# Side-chain changes in a minibinder against a Nitrospira DUF4398 protein

The target was the DUF4398 domain-containing protein from Nitrospira sp.

Target sequence: MTEVRHVLESANLTIEAAKQGGAMSFAPDLLGLAENELLTGEKEFQVQQGKVFWGQDFSLALRLGNLAQLDAEKALSLTNGPVPSPSNLPPSQHQSLLPETHR

Starting binder sequence: SDDDDDDDDDDDDDEFRRELRKRLREVLDVAEEIIKDNGDGDFSEARKILKEAKDYLNDGDNDIRPIIKLIQKLLKLISKAMS

All structures and binding effects described here were computed, and experiments might show otherwise.

## The ends of helix 3 and the middle of helix 1

The first variant, p.Lys69Arg with p.Met82Leu in binder helix 3, was predicted to be helpful and became the incumbent. Lys69 had only grazed target Asp29, whereas arginine formed a salt bridge with it. Leu82 kept methionine's contacts with target Lys43, Glu44 and Val47. Binder Ile78 settled against target Thr40, while binder Asp37 lost its links to target Gln48 and Lys51. The new bridge may have contributed, but neither change was tested alone.

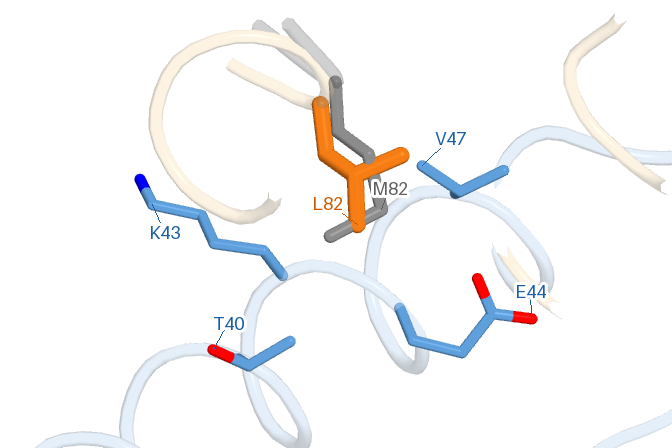
The p.Met82Leu change beside target Thr40, Lys43, Glu44 and Val47, with the old side chain gray, the new one orange and target residues blue. Here and below, any dashes link polar atoms that lie close in one sampled model; only those that persist from model to model count as bonds in the text.

Combining p.Glu26Asp, p.Val30Lys and p.Ile78Ala was predicted to be very damaging, and no reliable binding pose emerged. In helix 1, Val30 had lain against target Leu60, Arg63 and Leu64, a nonpolar and positively charged setting that probably suited lysine poorly. The shorter side chains at 26 and 78 may also have failed to reach target Arg63 and Thr40, respectively.

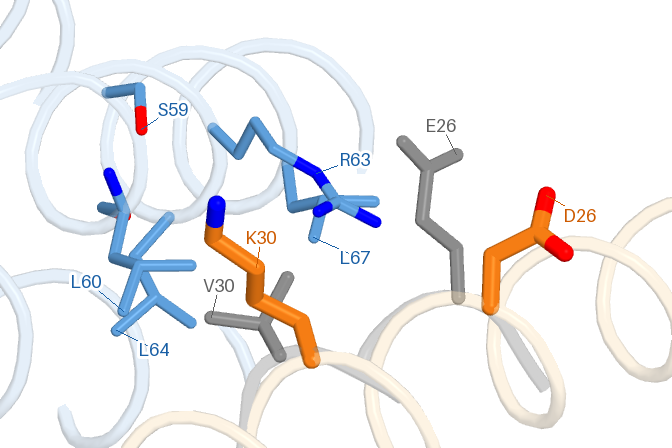
The p.Val30Lys and p.Glu26Asp changes, overlaid on the incumbent's pose near target Leu60, Arg63, Leu64 and Leu67.

The pair p.Glu26Ala and p.Leu82Lys came out behind in the prediction. Ala26 still touched target Leu67 but could not pair with target Arg63. Lys82 kept leucine's neighbours and added a salt bridge to target Glu44. That gain may have been outweighed by packing lost elsewhere, including binder Ile34 against target Leu60 and binder Ile78 against target Thr40.

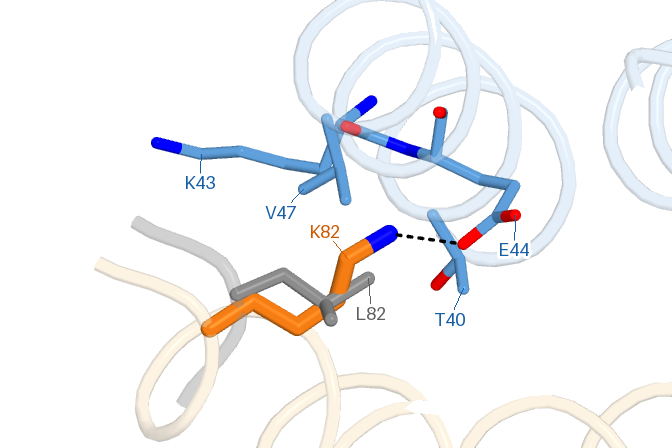
The p.Leu82Lys change with target Thr40, Lys43, Glu44 and Val47.

## The contact faces of both helices

Together, p.Glu33Asn and p.Leu75Gln were predicted to be severely harmful. The binder could not be placed with confidence. Its Glu33 had rested on target Leu60, and its Leu75 had spanned target Asn36, Glu37 and Thr40. Even polar residues offer carbon surfaces, which leucine plausibly covered better than an amide could.

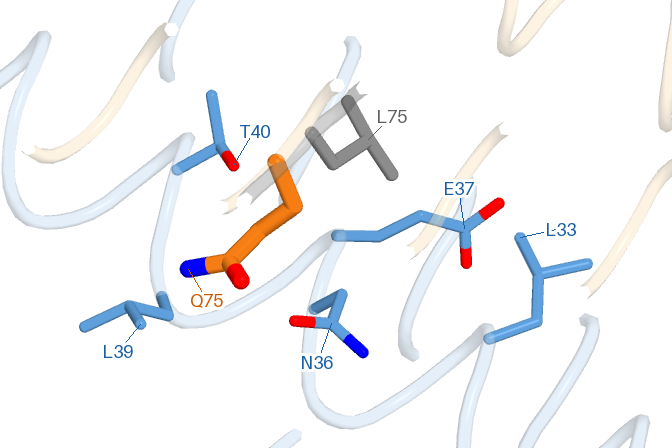
The p.Leu75Gln change, superposed on the incumbent's pose beside target Asn36, Glu37 and Thr40.

A variant carrying p.Arg23Tyr, p.Leu24His and p.Ile78Arg fell far behind in the prediction, with no dependable pose. Arg23 had lain along target Leu67 and Leu70 and formed a salt bridge with Asp71, which tyrosine could not reproduce. The other changes put polar groups where Leu24 had met target Leu33 and Ile78 had met target Thr40. Any of these could have been responsible.

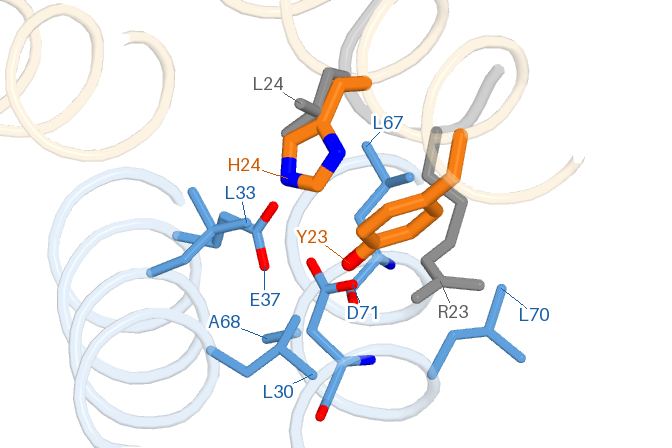
The p.Arg23Tyr and p.Leu24His changes, laid onto the incumbent's pose near target Leu33, Leu67, Leu70 and Asp71.

The helix 1 combination p.Phe16Gln, p.Val27Lys and p.Asp37Phe was predicted to be harmful. Gln16 gave up the aromatic ring's packing against target Leu30 and Lys74, while Phe37 reached target Leu60. Where valine had simply packed, Lys27 formed salt bridges with target Glu37 and Asp71. Binder Arg23, however, lost its hold on target Leu67, Leu70 and Asp71, suggesting that the two cations competed for one site.

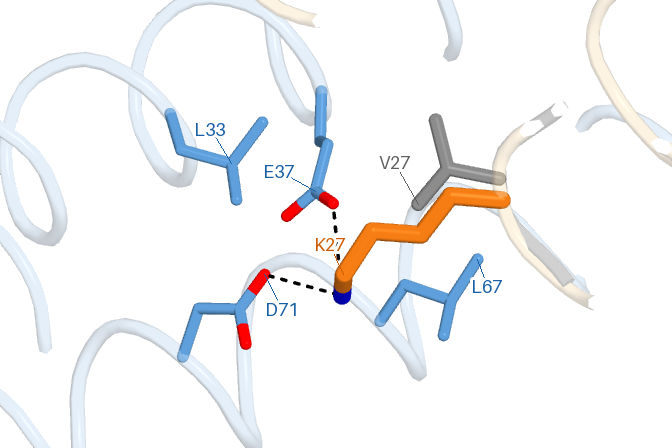
The p.Val27Lys change among target Leu33, Glu37, Leu67 and Asp71.

## Helix 3 along target Asn36 and Thr40

Introducing p.Gln72His, p.Lys76Val and p.Leu82Asn was predicted to be highly damaging. Gln72 had touched target Gly32 and Leu33 and hydrogen-bonded to target Asn36 and the Asp29 backbone; histidine retained only Gly32. Val76 no longer reached target Asn36, and Asn82 merely brushed target Glu44 and Val47. Thinner packing along the whole helix was a likely cause.

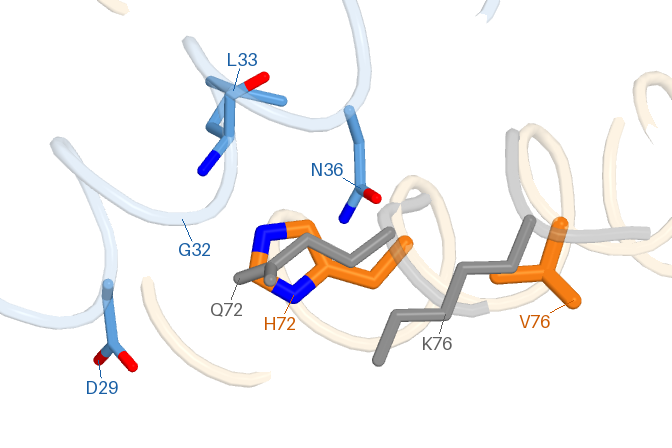
The p.Gln72His and p.Lys76Val changes facing target Asp29, Gly32, Leu33 and Asn36.

With p.Gln72Ala and p.Leu75Asn, the design came out well behind the incumbent in the prediction. Ala72 made only glancing contact with target Asn36. Asn75 preserved the backbone hydrogen bond with target Thr40 but lost target Glu37. Both side chains were smaller than before and probably left this surface poorly covered.

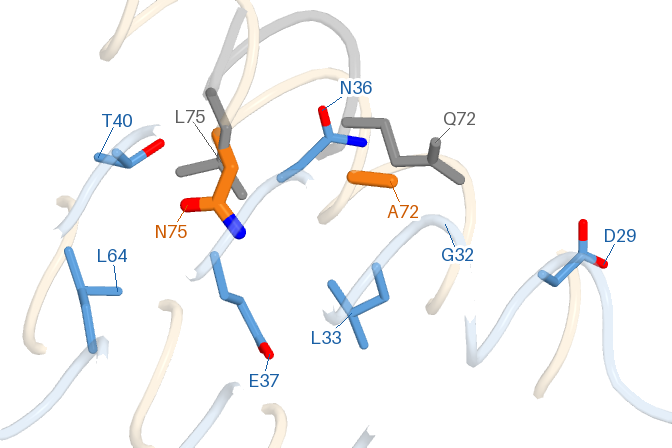
The p.Leu75Asn and p.Gln72Ala changes with target Leu33, Asn36, Glu37 and Thr40.

## Binder position 34 and the neighbouring interface

The changes p.Leu20Phe, p.Ile34Trp and p.Leu75Val were jointly predicted to be very harmful, leaving the pose uncertain. Leu20 had skimmed target Leu30 and Asp71, and Ile34 had fitted against target Glu44 and Leu60. Aromatic rings may have crowded these sites, while valine at 75 offered less reach and a lower helix propensity than leucine.

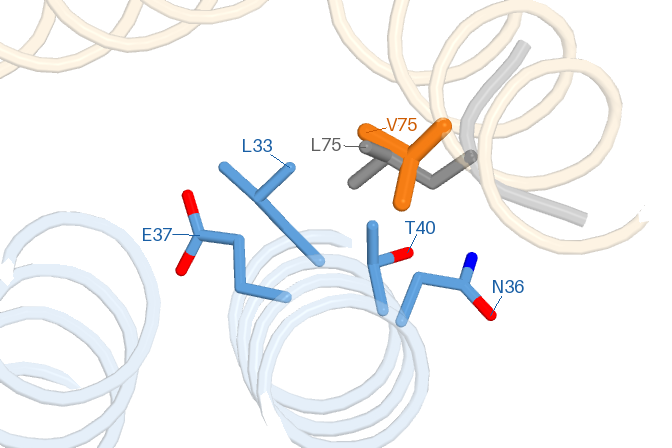
The p.Leu75Val change beside target Leu33, Asn36, Glu37 and Thr40.

Pairing p.Glu26Ile with p.Ile34Asn was predicted to be strongly damaging. Ile26 kept contact with target Leu67 but dropped the salt bridge to target Arg63. Asn34 hydrogen-bonded to target Glu44 and left target Leu60, and binder Val27 parted from target Glu37. The new hydrogen bond seemed a poor exchange for hydrophobic packing.

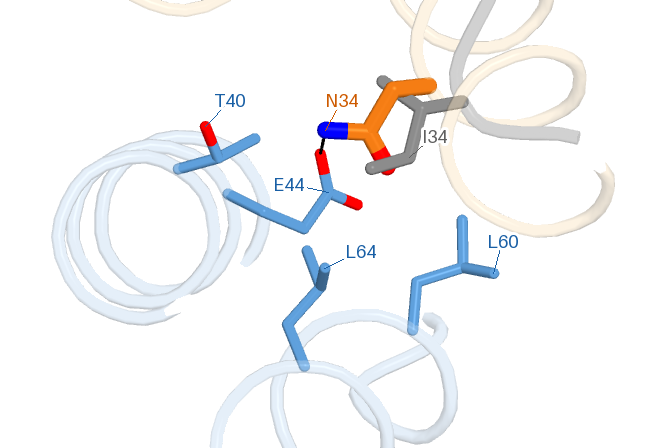
The p.Ile34Asn change with target Thr40, Glu44, Leu60 and Leu64.

The prediction put p.Ile34Val with p.Ile71Lys far behind the incumbent. Val34 held target Leu60 but not Glu44. Ile71 had scarcely met target Leu33; lysine packed there and paired with target Glu37 and Asp71. Although other contacts also formed, binder Phe16, Arg23 and Glu26 lost contacts with target Leu30, Leu67 and Arg63, respectively. Accommodating lysine may have shifted helix 1.

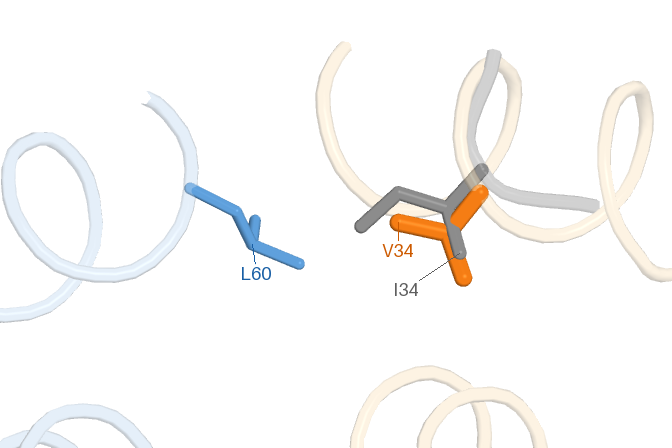
The p.Ile34Val change near target Leu60, with the incumbent laid onto the new pose.

## Around target Leu33 and Glu37

The set p.Glu26Gln, p.Val27Asn and p.Ile68Leu was predicted to be harmless, with no clear advantage, and the incumbent stayed. Gln26 kept target Leu67 without the Arg63 salt bridge. Asn27 lost valine's contact with target Leu67 but hydrogen-bonded to target Glu37, and Leu68 covered target Asp29 and Leu33 as isoleucine had. The bridge from position 26 thus appeared dispensable, at least in this combination.

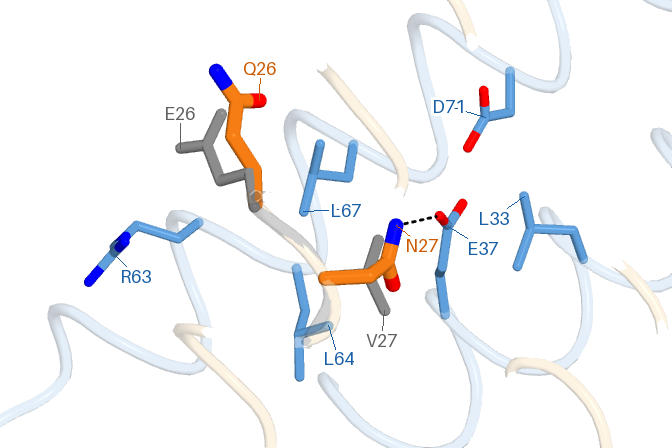
The p.Val27Asn and p.Glu26Gln changes near target Glu37, Arg63 and Leu67.

The variant with p.Glu15Arg, p.Ile71Thr and p.Gln72Ile came out ahead in the prediction, and all three changes were carried forward. Position 15 had no lasting target contact before or after. Thr71 packed against target Leu33, which isoleucine had only brushed. Ile72 gave up glutamine's hydrogen bonds but stayed on target Gly32 and Leu33. A nonpolar side chain plausibly suited the surface left open by glycine, although its contribution was not isolated.

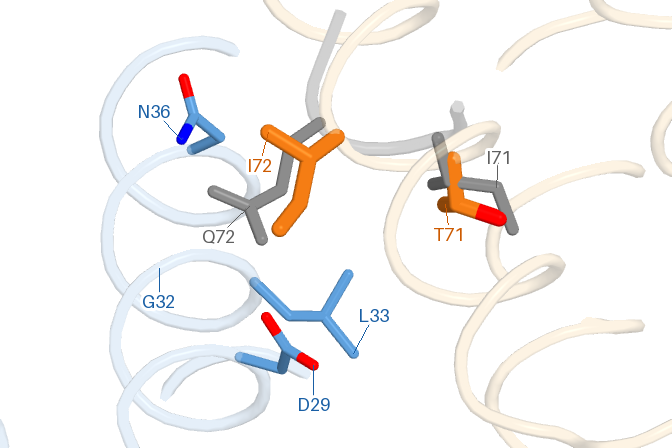
The p.Gln72Ile and p.Ile71Thr changes against target Asp29, Gly32, Leu33 and Asn36.

## Around target Thr40 and Leu60

Against the new incumbent, p.Ser1Asn, p.Val30Ile and p.Ser79Gln were predicted to be tolerated, finishing about level, and were not retained. Position 1, in a loop, remained off the interface, and Ile30 matched valine's contacts. Gln79 added hydrogen bonds to target Asn36 and Thr40. These were perhaps offset by lost packing at binder Val27 and Ile34 and the lost backbone hydrogen bond at binder Leu75.

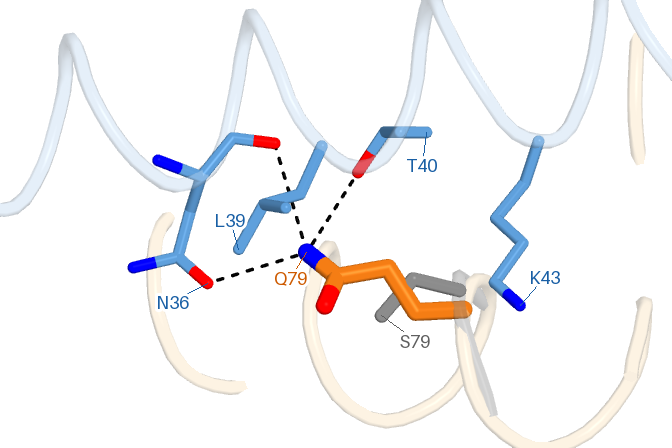
The p.Ser79Gln change beside target Asn36, Leu39, Thr40 and Lys43, with the incumbent overlaid on the new pose.

In combination, p.Asp2Tyr, p.Val27Leu and p.Leu75Arg were predicted to be severely damaging, and no trustworthy pose resulted. Asp2 had made no stable target contact, so the likelier causes were extra bulk at 27, beside target Glu37 and Leu67, or a long, charged side chain in the site that Leu75 had filled.

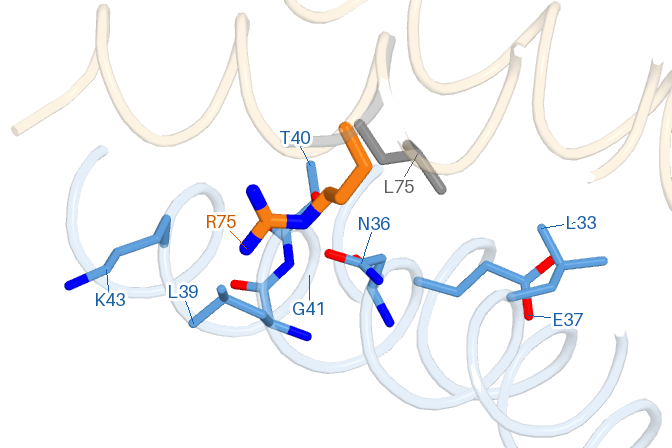
The p.Leu75Arg change, placed on the incumbent's pose near target Asn36, Glu37 and Thr40.

The variant bearing p.Glu33Leu and p.Leu75His came out behind in the prediction. Binder Leu33 stayed on target Leu60, and His75 kept leucine's contacts while adding a hydrogen bond to target Thr40. Binder Asp37 regained target Gln48 and Lys51, whereas binder Ser79 and Leu82 lost some packing. These mixed shifts did not clearly explain the outcome.

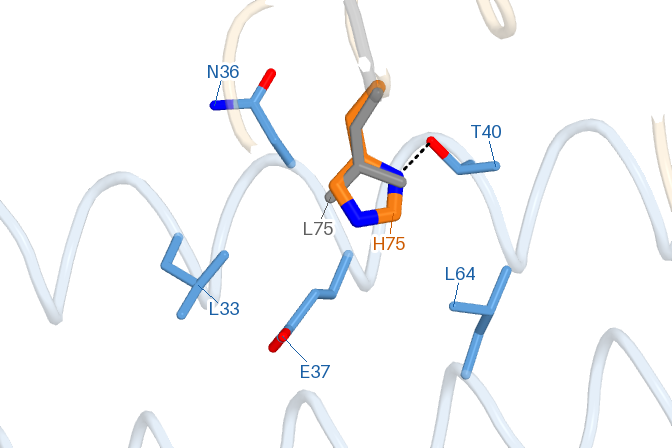
The p.Leu75His change with target Leu33, Asn36, Glu37, Thr40 and Leu64.

## The interface as a whole

The best design in the predictions carried p.Glu15Arg, p.Lys69Arg, p.Ile71Thr, p.Gln72Ile and p.Met82Leu. It came out ahead of the start, with a confidently modelled interface.

Final binder sequence: SDDDDDDDDDDDDDRFRRELRKRLREVLDVAEEIIKDNGDGDFSEARKILKEAKDYLNDGDNDIRPIIRLTIKLLKLISKALS

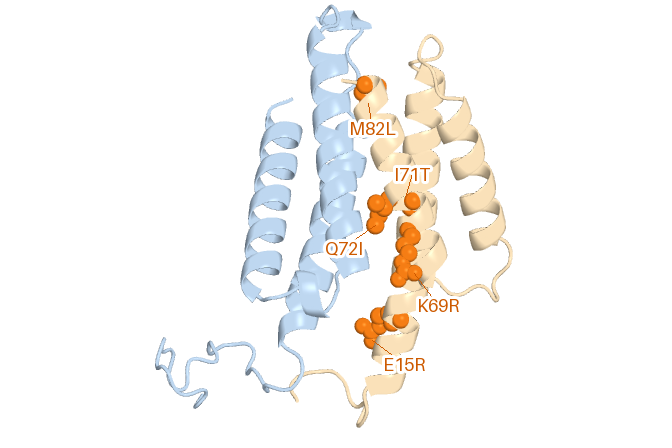
The final complex, with the target pale blue, the binder pale orange and side chains that differ from the start as orange spheres.

Because changes always came in groups, preferences at single positions remained inferences. On binder helix 1, the predictions favored Phe16 against target Leu30 and Lys74, Arg23 paired with target Asp71, valine or isoleucine at 30 against target Leu60 and Leu64, and isoleucine at 34. On helix 3, they favored arginine at 69 opposite target Asp29, threonine and isoleucine at 71 and 72 over target Leu33, Leu75 and Ile78 around target Thr40, and leucine at 82 near target Val47.

Every variant that replaced binder Leu75 or Ile34 was predicted to be harmful, as were those placing lysine at 27, 30, 71 or 82. Overall, the predictions favored preserving close, largely nonpolar packing over adding salt bridges or hydrogen bonds at its expense.